Researcher: The target is a bacterial transcriptional regulator of the ArsR family, a group of winged-helix proteins that bind DNA. The binder is an antibody Fv, VH paired with VL, and each chain is numbered sequentially from its own first residue.
Target sequence: MNQQVRTISELDRVIHEPGRLIIVTLLYAVERVDFLYLLHETGMNKGTLSSHLSRLEEAGYVEIAKTFRGKVPQTLLRLSPSGRKALERYRRKLKEAL
Starting design, VH and VL: VH: QVQLVQSGAEVKKPGSSVKVSCKASGGSLSKHLVSWVRQAPGQGLEWMGWIIMALDLANYAQKFQGRVIITADESSNTAYMELNSLKSEDTAVYYCAKLLQDEDPDLGVTTLTGLDIWGQGTMVTVSS VL: DIVLTQTPLSLPVSLGDQASISCRSSQSLLTSFGVNDLHWYLQKPGQSPKLLIYKASKRFSGVPDRFSGSGSGTDFTLKISRVEAEDLGVYFCSQLGFLFAVTFGAGTKLELK

Predicted starting complex, target first:
């Protein structure tokens, strides 16, 4: 009981949010995607997705590159090395709590 | 030159369980999606689920949810598929296979595409 | 759920023939970044499936150039310009769905007349 509660309290709070957990898991599986891909795969609205990506970038977990594909703006995303390690740690700690 | 080698054929009774192993050599599977696919005699291919070994994170086809457990041991570079409550219609060859990650420099994205490396298959026979 | 419909289910040929196999998707497989999420496999008798074509038209490593894939959106075709004995078996199309679930067509058996 106390160890499980302590382990849960130590989970990465940036990753321990349903939307951000989905985002980092998808980025772990596919090295580099664009914003439209994530909208489709997560089912989020643009504002919600953009807010989660900003929080992940602020934590250093996601790298964002803004570019163009022809005349159309494109936002490219990938999991940083620290984001990759943070997700791996999160998964280990979550397994310990269960 | 990754190769996937699966455990040997099994004969099971209805209501029992089977656990098939898939060991990789010549490279790590830890960061790849490893899928499990089965094929009943004379039938097509049926996807069962996948695992990301490094995350110990699995996802299952709805048909198998609650009966299949996909796990991995990263230290031995081995994935496992356990199917519970076996029925005669579970008689099939069970394959593990790796998804291909393909970089597209013109599009600036990486895509998951087809299953590029397959195990040799494991025949599981469920006899009533 | 996406359904892949292959036609024909059986394709009898003579060696040296051209062969053409169709895969039709219930929904467009063209991604937002211009890639068709459609892949082709050959399963020879007694063997595991092998990847032939990915992204509708790209030949996988070691696949002979007599194999070609074409199509976009919902309609895709695999062609064999000159069938050889080693090409006999069952051909499957596939795609990746939500959360990387794999969908397969029912298969097309390429067999001798």
């Amino acid at each position: 009981m106390n160890q499980q509660v302590r382990t849960i309290s130590e989970l990465d709070r940036v990753i321990h949010e349903p939307g951000r957990l989905i985002i980092v898991t998808l980025l772990y599986a596919v090295e580099r995607v664009d914003f439209l891909y994530l909208l489709h795969e997560t089912g989020m609205n643009k504002g919600t997705l953009s807010s989660h990506l900003s929080r992940l970038e602020e934590a250093g977990y996601v790298e964002i590159a803004k570019t163009f594909r022809g005349k159309v703006p494109q936002t490219l995303l990938r999991l940083s090395p620290s984001g990759r390690k943070a997700l791996e740690r999160y998964r280990r700690k979550l397994k310990e709590a269960l | 030159q990754v190769q996937l080698v699966q455990s040997g054929a099994e004969v099971k009774k209805p209501g029992s369980s089977v656990k098939v192993s898939c060991k990789a050599s010549g490279g790590s599977l830890s960061k790849h999606l490893v899928s499990w696919v089965r094929q009943a005699p004379g039938q097509g291919l049926e996807w069962m689920g996948w695992i990301i070994m490094a995350l110990d994170l699995a996802n299952y086809a709805q048909k198998f949810q609650g009966r299949v457990i996909i796990t991995a041991d990263e230290s031995s570079n081995t994935a496992y598929m356990e199917l519970n409550s076996l029925k005669s219609e579970d008689t099939a060859v069970y394959y593990c296979a790796k998804l291909l990650q393909d970089e597209d420099p013109d599009l600036g994205v990486t895509t998951l595409t087809g299953l590029d490396i397959w195990g040799q298959g494991t025949m599981v026979t469920v006899s009533s | 759920d996406i359904v892949l419909t292959q036609t024909p289910l059986s394709l009898p040929v003579s060696l040296g023939d051209q062969a053409s196999i169709s895969c039709r998707s219930s929904q467009s497989l063209l991604t937002s970044f211009g890639v068709n999420d459609l892949h082709w496999y050959l399963q020879k008798p007694g063997q595991s499936p092998k990847l032939l074509i990915y992204k509708a038209s790209k030949r996988f490593s070691g696949v002979p150039d007599r194999f070609s894939g074409s199509g976009s959106g919902t309609d895709f075709t695999l062609k064999i310009s000159r069938v050889e004995a080693e090409d006999l078996g069952v051909y499957f199309c596939s795609q990746l769905g939500f959360l990387f679930a794999v969908t397969f067509g029912a298969g097309t058996k390429l067999e001798l007349k």
How does this design sit on the target?

Modeller: It straddles a helical surface and the loop beside it. On the VH side, I52 and L55 rest on target Y28, and L55 also covers target L87, E88 and R91. D56 forms a salt bridge with target K95, while L57 lies against target T25 and R91. K31 touches target Y28 but sits near target R84, which carries the same charge. Further along VH, L107 meets target R69, V109 meets target V33, and T110 and L112 both reach target V30. On the VL side, F33 stacks against target Y37, F98 lies on target E41, and F100 fills a greasy patch made by target L26, A29 and V30. The backbone of L99 hydrogen-bonds to target E41.

All of this is computed, not measured: a model predicts each interface and judges from it how binding changes. Whether any of these designs really binds is unknown.

Researcher: Start with VH L112V, which trims a hydrophobic side chain facing target V30. What happens?

Modeller: The modelled interaction gets much weaker, so the starting design remains the incumbent. L112 rests on target V30, whereas the model cannot place V112 reliably against the target. Valine is also hydrophobic but smaller, so lost reach is a likely reason.

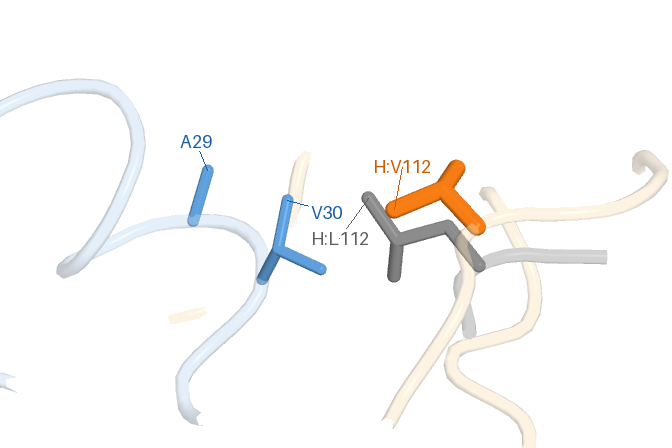
Close-up of VH L112V, with the old side chain in gray, the new one in orange and target residues A29 and V30 in blue. The close-ups each come from a single predicted structure, whose polar contacts are dashed; the discussion ignores those that don't recur across predictions.

Researcher: Now VH K31S, on the same incumbent. It swaps a long, positive side chain for a short, neutral one near target Y28 and R84.

Modeller: Predicted affinity is essentially unchanged, and the incumbent stays. S31 still touches target Y28, and the like-charge proximity to target R84 is gone. Elsewhere, the VL F33 backbone loses its hydrogen bond to target R69. Relief in one place and a loss in another may roughly cancel, though the contacts cannot prove it.

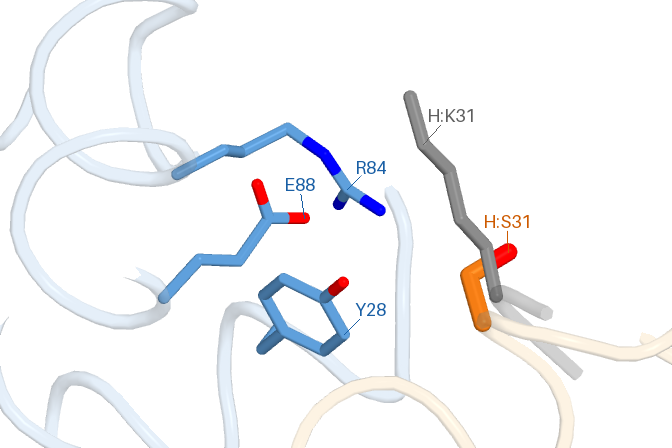
Close-up of VH K31S, with target residues Y28, R84 and E88.

Researcher: Consider VH L107D. Leucine lies against target R69, and aspartate would put a negative charge there.

Modeller: This candidate is computed to be about as favorable as the incumbent, which is therefore kept. The contacts themselves change a good deal. D107 forms a salt bridge with target R69 and a hydrogen bond to target Q74. VH D104 also pairs with target R69, VL F33 now touches target D34, and VH E103 no longer sits near the like-charged target E31. Opposite charges explain the new salt bridges, but nothing in the contacts says why they bring no predicted gain.

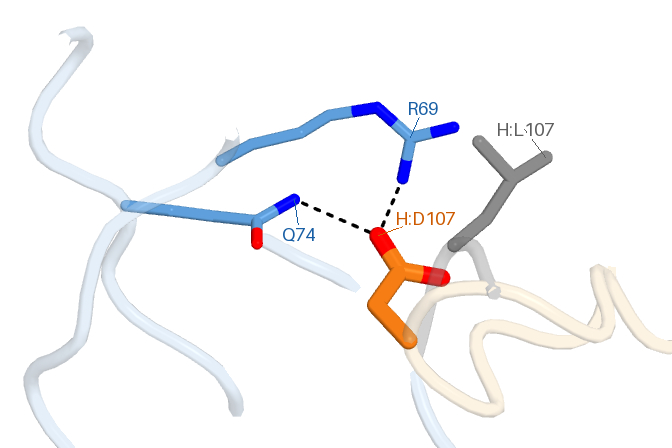
Close-up of VH L107D, with target residues R69 and Q74.

Researcher: Moving to VL, F98Y adds a hydroxyl to an aromatic ring lying on target E41. Does it matter?

Modeller: Hardly: the modelled interaction keeps about the same strength, and the incumbent is unchanged. Y98 still lies on target E41 and also touches target T42. The two side chains are similar in size and both aromatic, which probably accounts for the small effect.

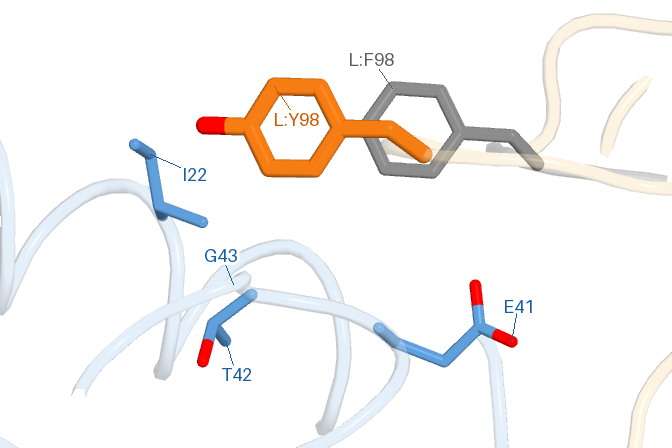
Close-up of VL F98Y, with target residues I22, E41, T42 and G43.

Researcher: What about its neighbor, VL L99A? That cuts leucine down to a single methyl group.

Modeller: The substitution is expected to reduce affinity, so the incumbent holds. L99 contributes a backbone hydrogen bond to target E41, but A99 has no dependable position in the model. Alanine has a backbone too, so the listed contact does not fully explain the loss. The missing hydrophobic bulk may play a part.

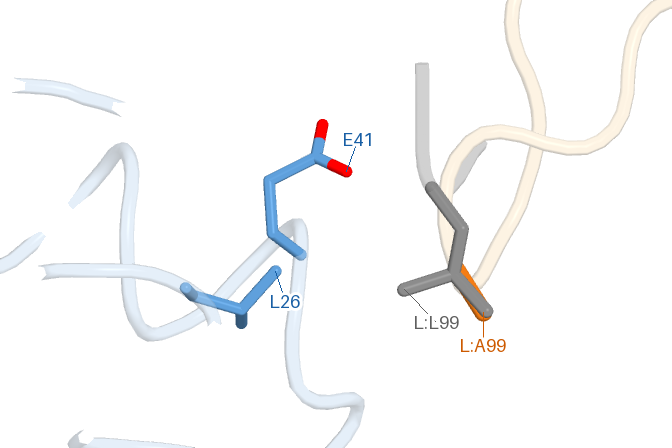
Close-up of VL L99A, with target residues L26 and E41.

Researcher: Back on VH, L57I keeps the same atoms but branches them differently, beside target T25 and R91.

Modeller: No real change is predicted, and the incumbent stays in place. I57 touches the same two target residues as L57. On VL, F98 reaches target G43, F100 reaches target E41, and L99 makes a backbone-to-backbone hydrogen bond with target E41. Leucine and isoleucine are equally greasy and alike in size, which fits the flat result.

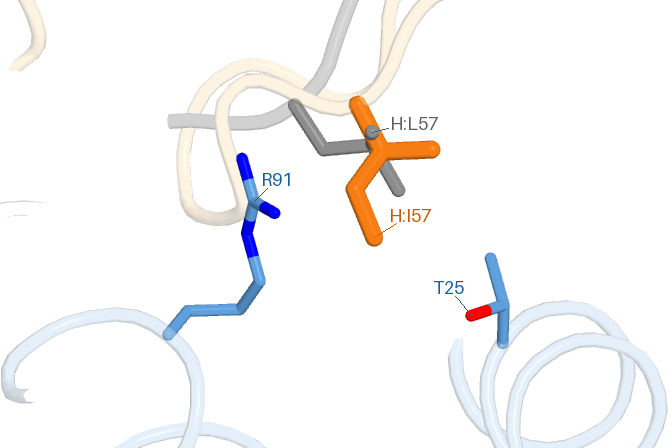
Close-up of VH L57I, with target residues T25 and R91.

Researcher: VH D56K reverses a charge right next to target K95. How does that candidate fare?

Modeller: It is computed to be strongly unfavorable, and the incumbent is retained. D56 forms a salt bridge with target K95 and also lies against it, while its backbone hydrogen-bonds to target R91. With lysine, the model finds no trustworthy arrangement for this position. Placing a positive side chain where a negative one met a lysine would be expected to cause repulsion, which is the likely reason.

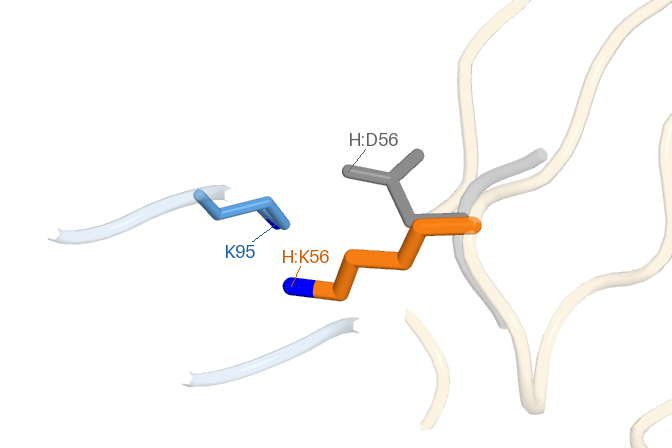
Close-up of VH D56K, with the variant laid onto the earlier design's pose and target residue K95 shown.

Researcher: On VL, F33Y adds a hydroxyl to the ring that stacks on target Y37. What does the model say?

Modeller: The modelled interaction gets much stronger, and F33Y becomes part of the incumbent. Y33 keeps its contact with target Y37, and its side chain now hydrogen-bonds to the backbone of target D34 and rests on that residue too. The old backbone hydrogen bond from position 33 to target R69 disappears, as does the contact between VL F98 and target E41. The VH G108 backbone gains a hydrogen bond to target R32. Phenylalanine's side chain cannot hydrogen-bond in this way, so the added polar group is a plausible source of the gain.

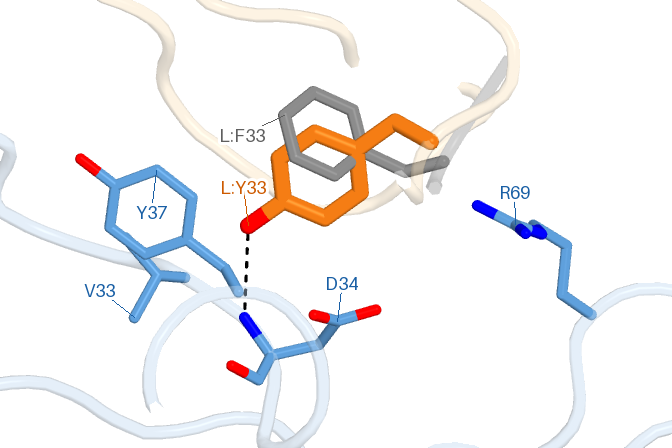
Close-up of VL F33Y, with target residues V33, D34, Y37 and R69.

Researcher: With Y33 in the incumbent, try VH D56R, which puts arginine beside target K95.

Modeller: Affinity is expected to fall sharply, so the incumbent with Y33 stands. R56 keeps the backbone hydrogen bond to target R91, but the salt bridge is replaced by two positive charges close together. VL Y33 also loses its hydrogen bond to the backbone of target D34 and its packing there. Some contacts appear: VH V109 with target D34, VH T111 with target Y37, and a hydrogen bond from the VL S32 side chain to the backbone of target L36. They do not make up the difference. Charge repulsion at K95 is the simplest reading, and it suits the lysine variant as well.

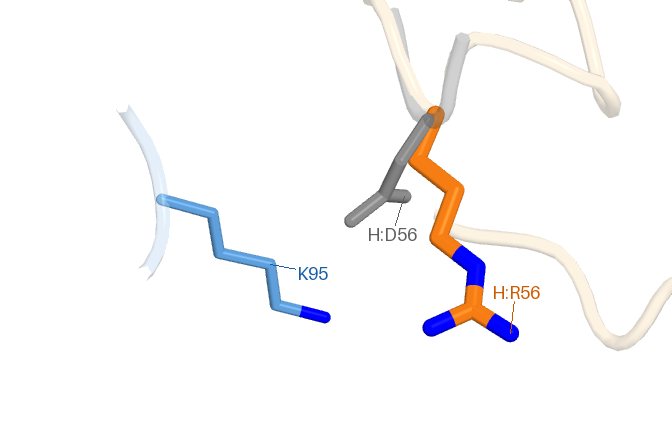
Close-up of VH D56R, with target residue K95.

Researcher: VH I52Q trades a greasy side chain for a polar one over target Y28. Does the contact survive?

Modeller: The substitution is computed to be highly unfavorable even though the contact does survive, and the incumbent is kept. Q52 still lies on target Y28. Around it, VL F100 lets go of target A29 and V30, and VL Y33 loses its hydrogen bond to the backbone of target D34. New contacts from VH L57 to target T25, VH V109 to target D34 and VH T111 to target Y37 do not compensate. A polar amide is probably a poorer partner for this aromatic surface than isoleucine.

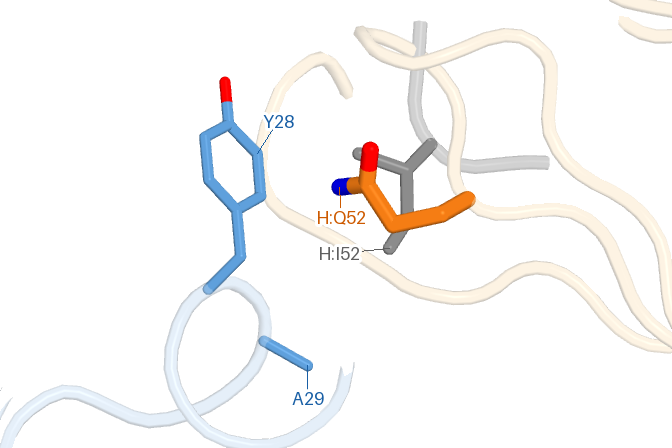
Close-up of VH I52Q, with target residues Y28 and A29.

Researcher: VH L55 touches four target residues. What does L55Y do, with its larger aromatic ring?

Modeller: It leaves the modelled interaction far weaker, so L55 stays in the incumbent. L55 covers target Y28, L87, E88 and R91, and its backbone hydrogen-bonds to target R91. For Y55 the prediction settles on no believable placement. Tyrosine is bulkier and more polar than leucine, so it may simply not suit the space leucine fills.

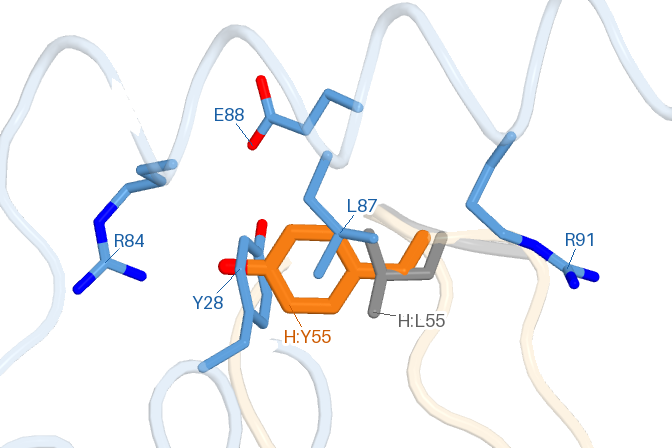
Close-up of VH L55Y, with the variant laid onto the earlier design's pose and target residues Y28, R84, L87, E88 and R91 shown.

Researcher: And VH L55N at the same position, closer to leucine in size but polar?

Modeller: That is also predicted to cost a great deal of affinity, and the incumbent does not change. N55 is no better placed than Y55 was. Asparagine lacks leucine's hydrophobic surface, which is a likely cause. Taken together, the two variants suggest that both size and greasiness count here.

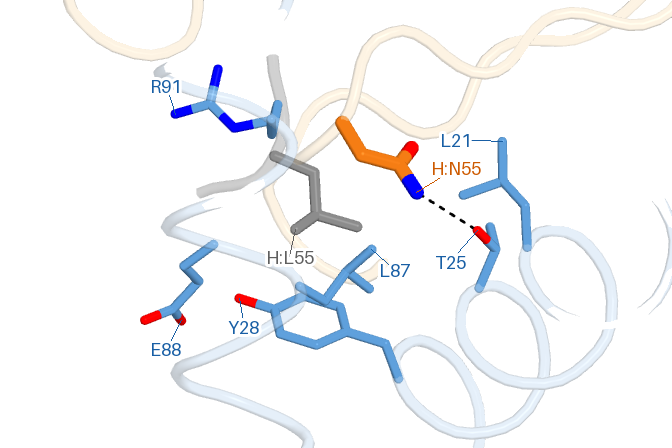
Close-up of VH L55N, with target residues L21, T25, Y28, L87, E88 and R91.

Researcher: VL F100V replaces the ring over target L26, A29 and V30 with a smaller hydrophobic group. What follows?

Modeller: The modelled interaction weakens, and the incumbent holds its place. V100 makes no lasting contact with the target. VL F98 moves onto target T25 and L26, and its backbone hydrogen-bonds to target E41, but VL Y33 gives up its hydrogen bond to the backbone of target D34. Valine is probably too small to cover what phenylalanine covers.

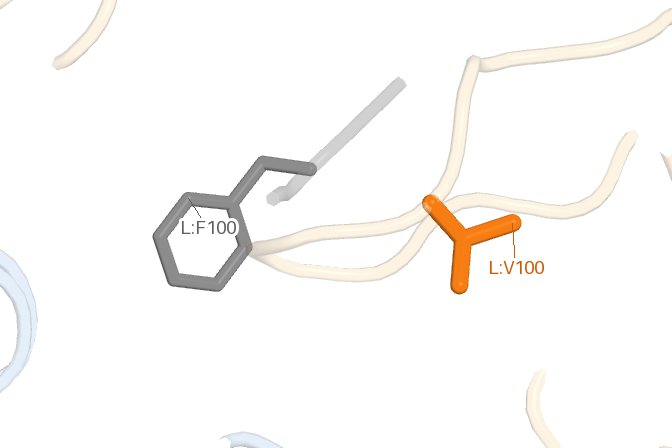
Close-up of VL F100V, with the old binder laid onto the new pose and no target residue close enough to be drawn.

Researcher: Return to VL 99, this time with L99F, a larger aromatic side chain.

Modeller: Here the substitution is expected to enhance affinity, by a clear margin, and it joins Y33 in the incumbent. In the previous incumbent, L99 only brushed target E41. F99 instead lies against target T25 and L26, while the VH G108 backbone loses its hydrogen bond to target R32. The larger hydrophobic surface probably helps, which agrees with the weaker prediction for alanine.

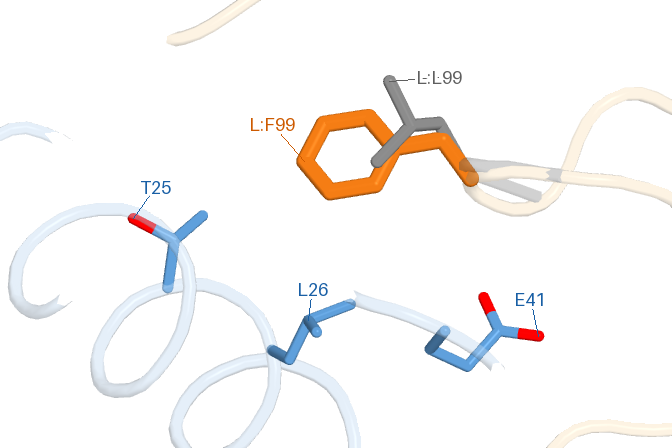
Close-up of VL L99F, with target residues T25, L26 and E41.

Researcher: VH L57I made little difference on the starting design. What does it do on the incumbent carrying Y33 and F99?

Modeller: This time it is computed to be strongly unfavorable, and L57 is kept. Locally nothing shifts, since I57 touches target R91 just as L57 does. Elsewhere, the side chains of VH T110 and VL Y33 lose hydrogen bonds to the backbones of target R32 and D34, while VL F98 regains target E41. Those losses may contribute, but the contacts do not show why isoleucine would cause them. The effect evidently depends on the rest of the design.

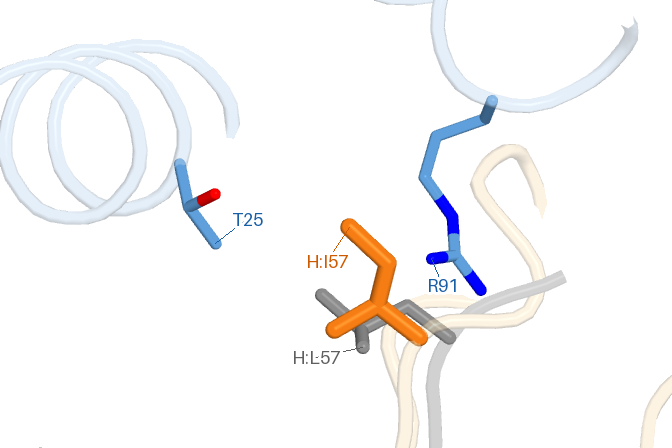
Close-up of VH L57I on the incumbent carrying VL Y33 and F99, with target residues T25 and R91.

Researcher: Then VH G108N, which gives a bare backbone position a polar side chain near target R32, R69 and L76.

Modeller: The prediction is neutral, so G108 remains. N108 gains plenty: a backbone hydrogen bond to target R32, side-chain hydrogen bonds to target Q74 and the backbone of target F68, and packing on target L76. The VL Y33 backbone also bonds to target R69. Against that, the VH D106 backbone loses target R69, and the VH T110 side chain loses the backbone of target R32. The gains and losses may offset each other.

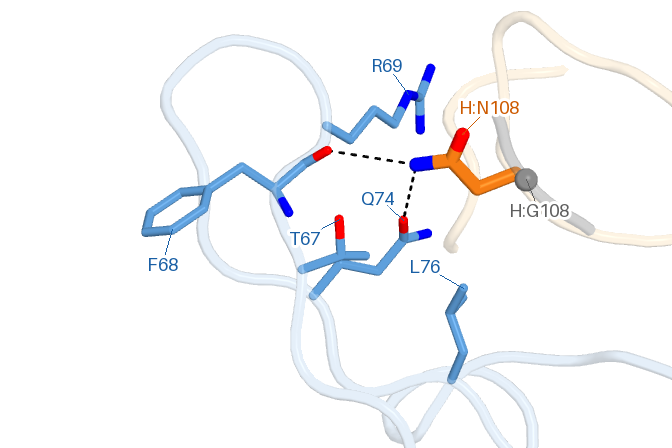
Close-up of VH G108N, with target residues T67, F68, R69, Q74 and L76.

Researcher: Which candidate is the overall best, and how does it compare with the start?

Modeller: It is the incumbent carrying VL F33Y/L99F, with VH exactly as it began. Its modelled interaction is much stronger than the starting design's. F33Y brought a large predicted gain alone, and L99F added a further one on top of it.
Best design, VH and VL: VH: QVQLVQSGAEVKKPGSSVKVSCKASGGSLSKHLVSWVRQAPGQGLEWMGWIIMALDLANYAQKFQGRVIITADESSNTAYMELNSLKSEDTAVYYCAKLLQDEDPDLGVTTLTGLDIWGQGTMVTVSS VL: DIVLTQTPLSLPVSLGDQASISCRSSQSLLTSYGVNDLHWYLQKPGQSPKLLIYKASKRFSGVPDRFSGSGSGTDFTLKISRVEAEDLGVYFCSQLGFFFAVTFGAGTKLELK

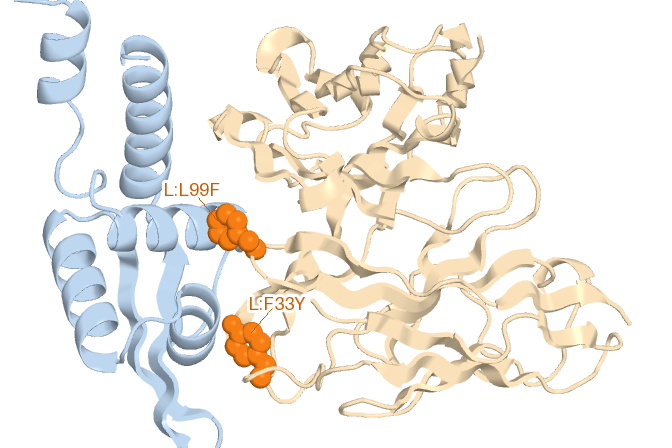
The whole complex, with the target in pale blue, the binder in pale orange, and the side chains that differ from the start, VL Y33 and F99, as orange spheres.

Researcher: So what does this target want from a binder?

Modeller: The predictions favor a greasy VH patch over target Y28. Leucine at VH 55 is the clearest case, as both tyrosine and asparagine are computed to be far worse, and isoleucine at VH 52 is preferred to glutamine. Near target K95, they favor a negative side chain at VH 56 and warn against lysine or arginine. At VH 112, leucine is preferred to the shorter valine beside target V30.

On VL, they favor tyrosine at 33, which can reach the backbone of target D34 while staying on target Y37. They also favor large aromatic side chains at 99 and 100, over target T25, L26, A29 and V30; smaller ones are predicted to weaken binding.

VH 31, 107 and 108 and VL 98 look tolerant of the single substitutions tried, although 108 was tested only with Y33 and F99 present, and the other three only without them. VH 57 is a reason for care: isoleucine is neutral in one background and strongly unfavorable in another. New hydrogen bonds or salt bridges alone are not a reliable sign of stronger predicted binding, as VH 107 and 108 show.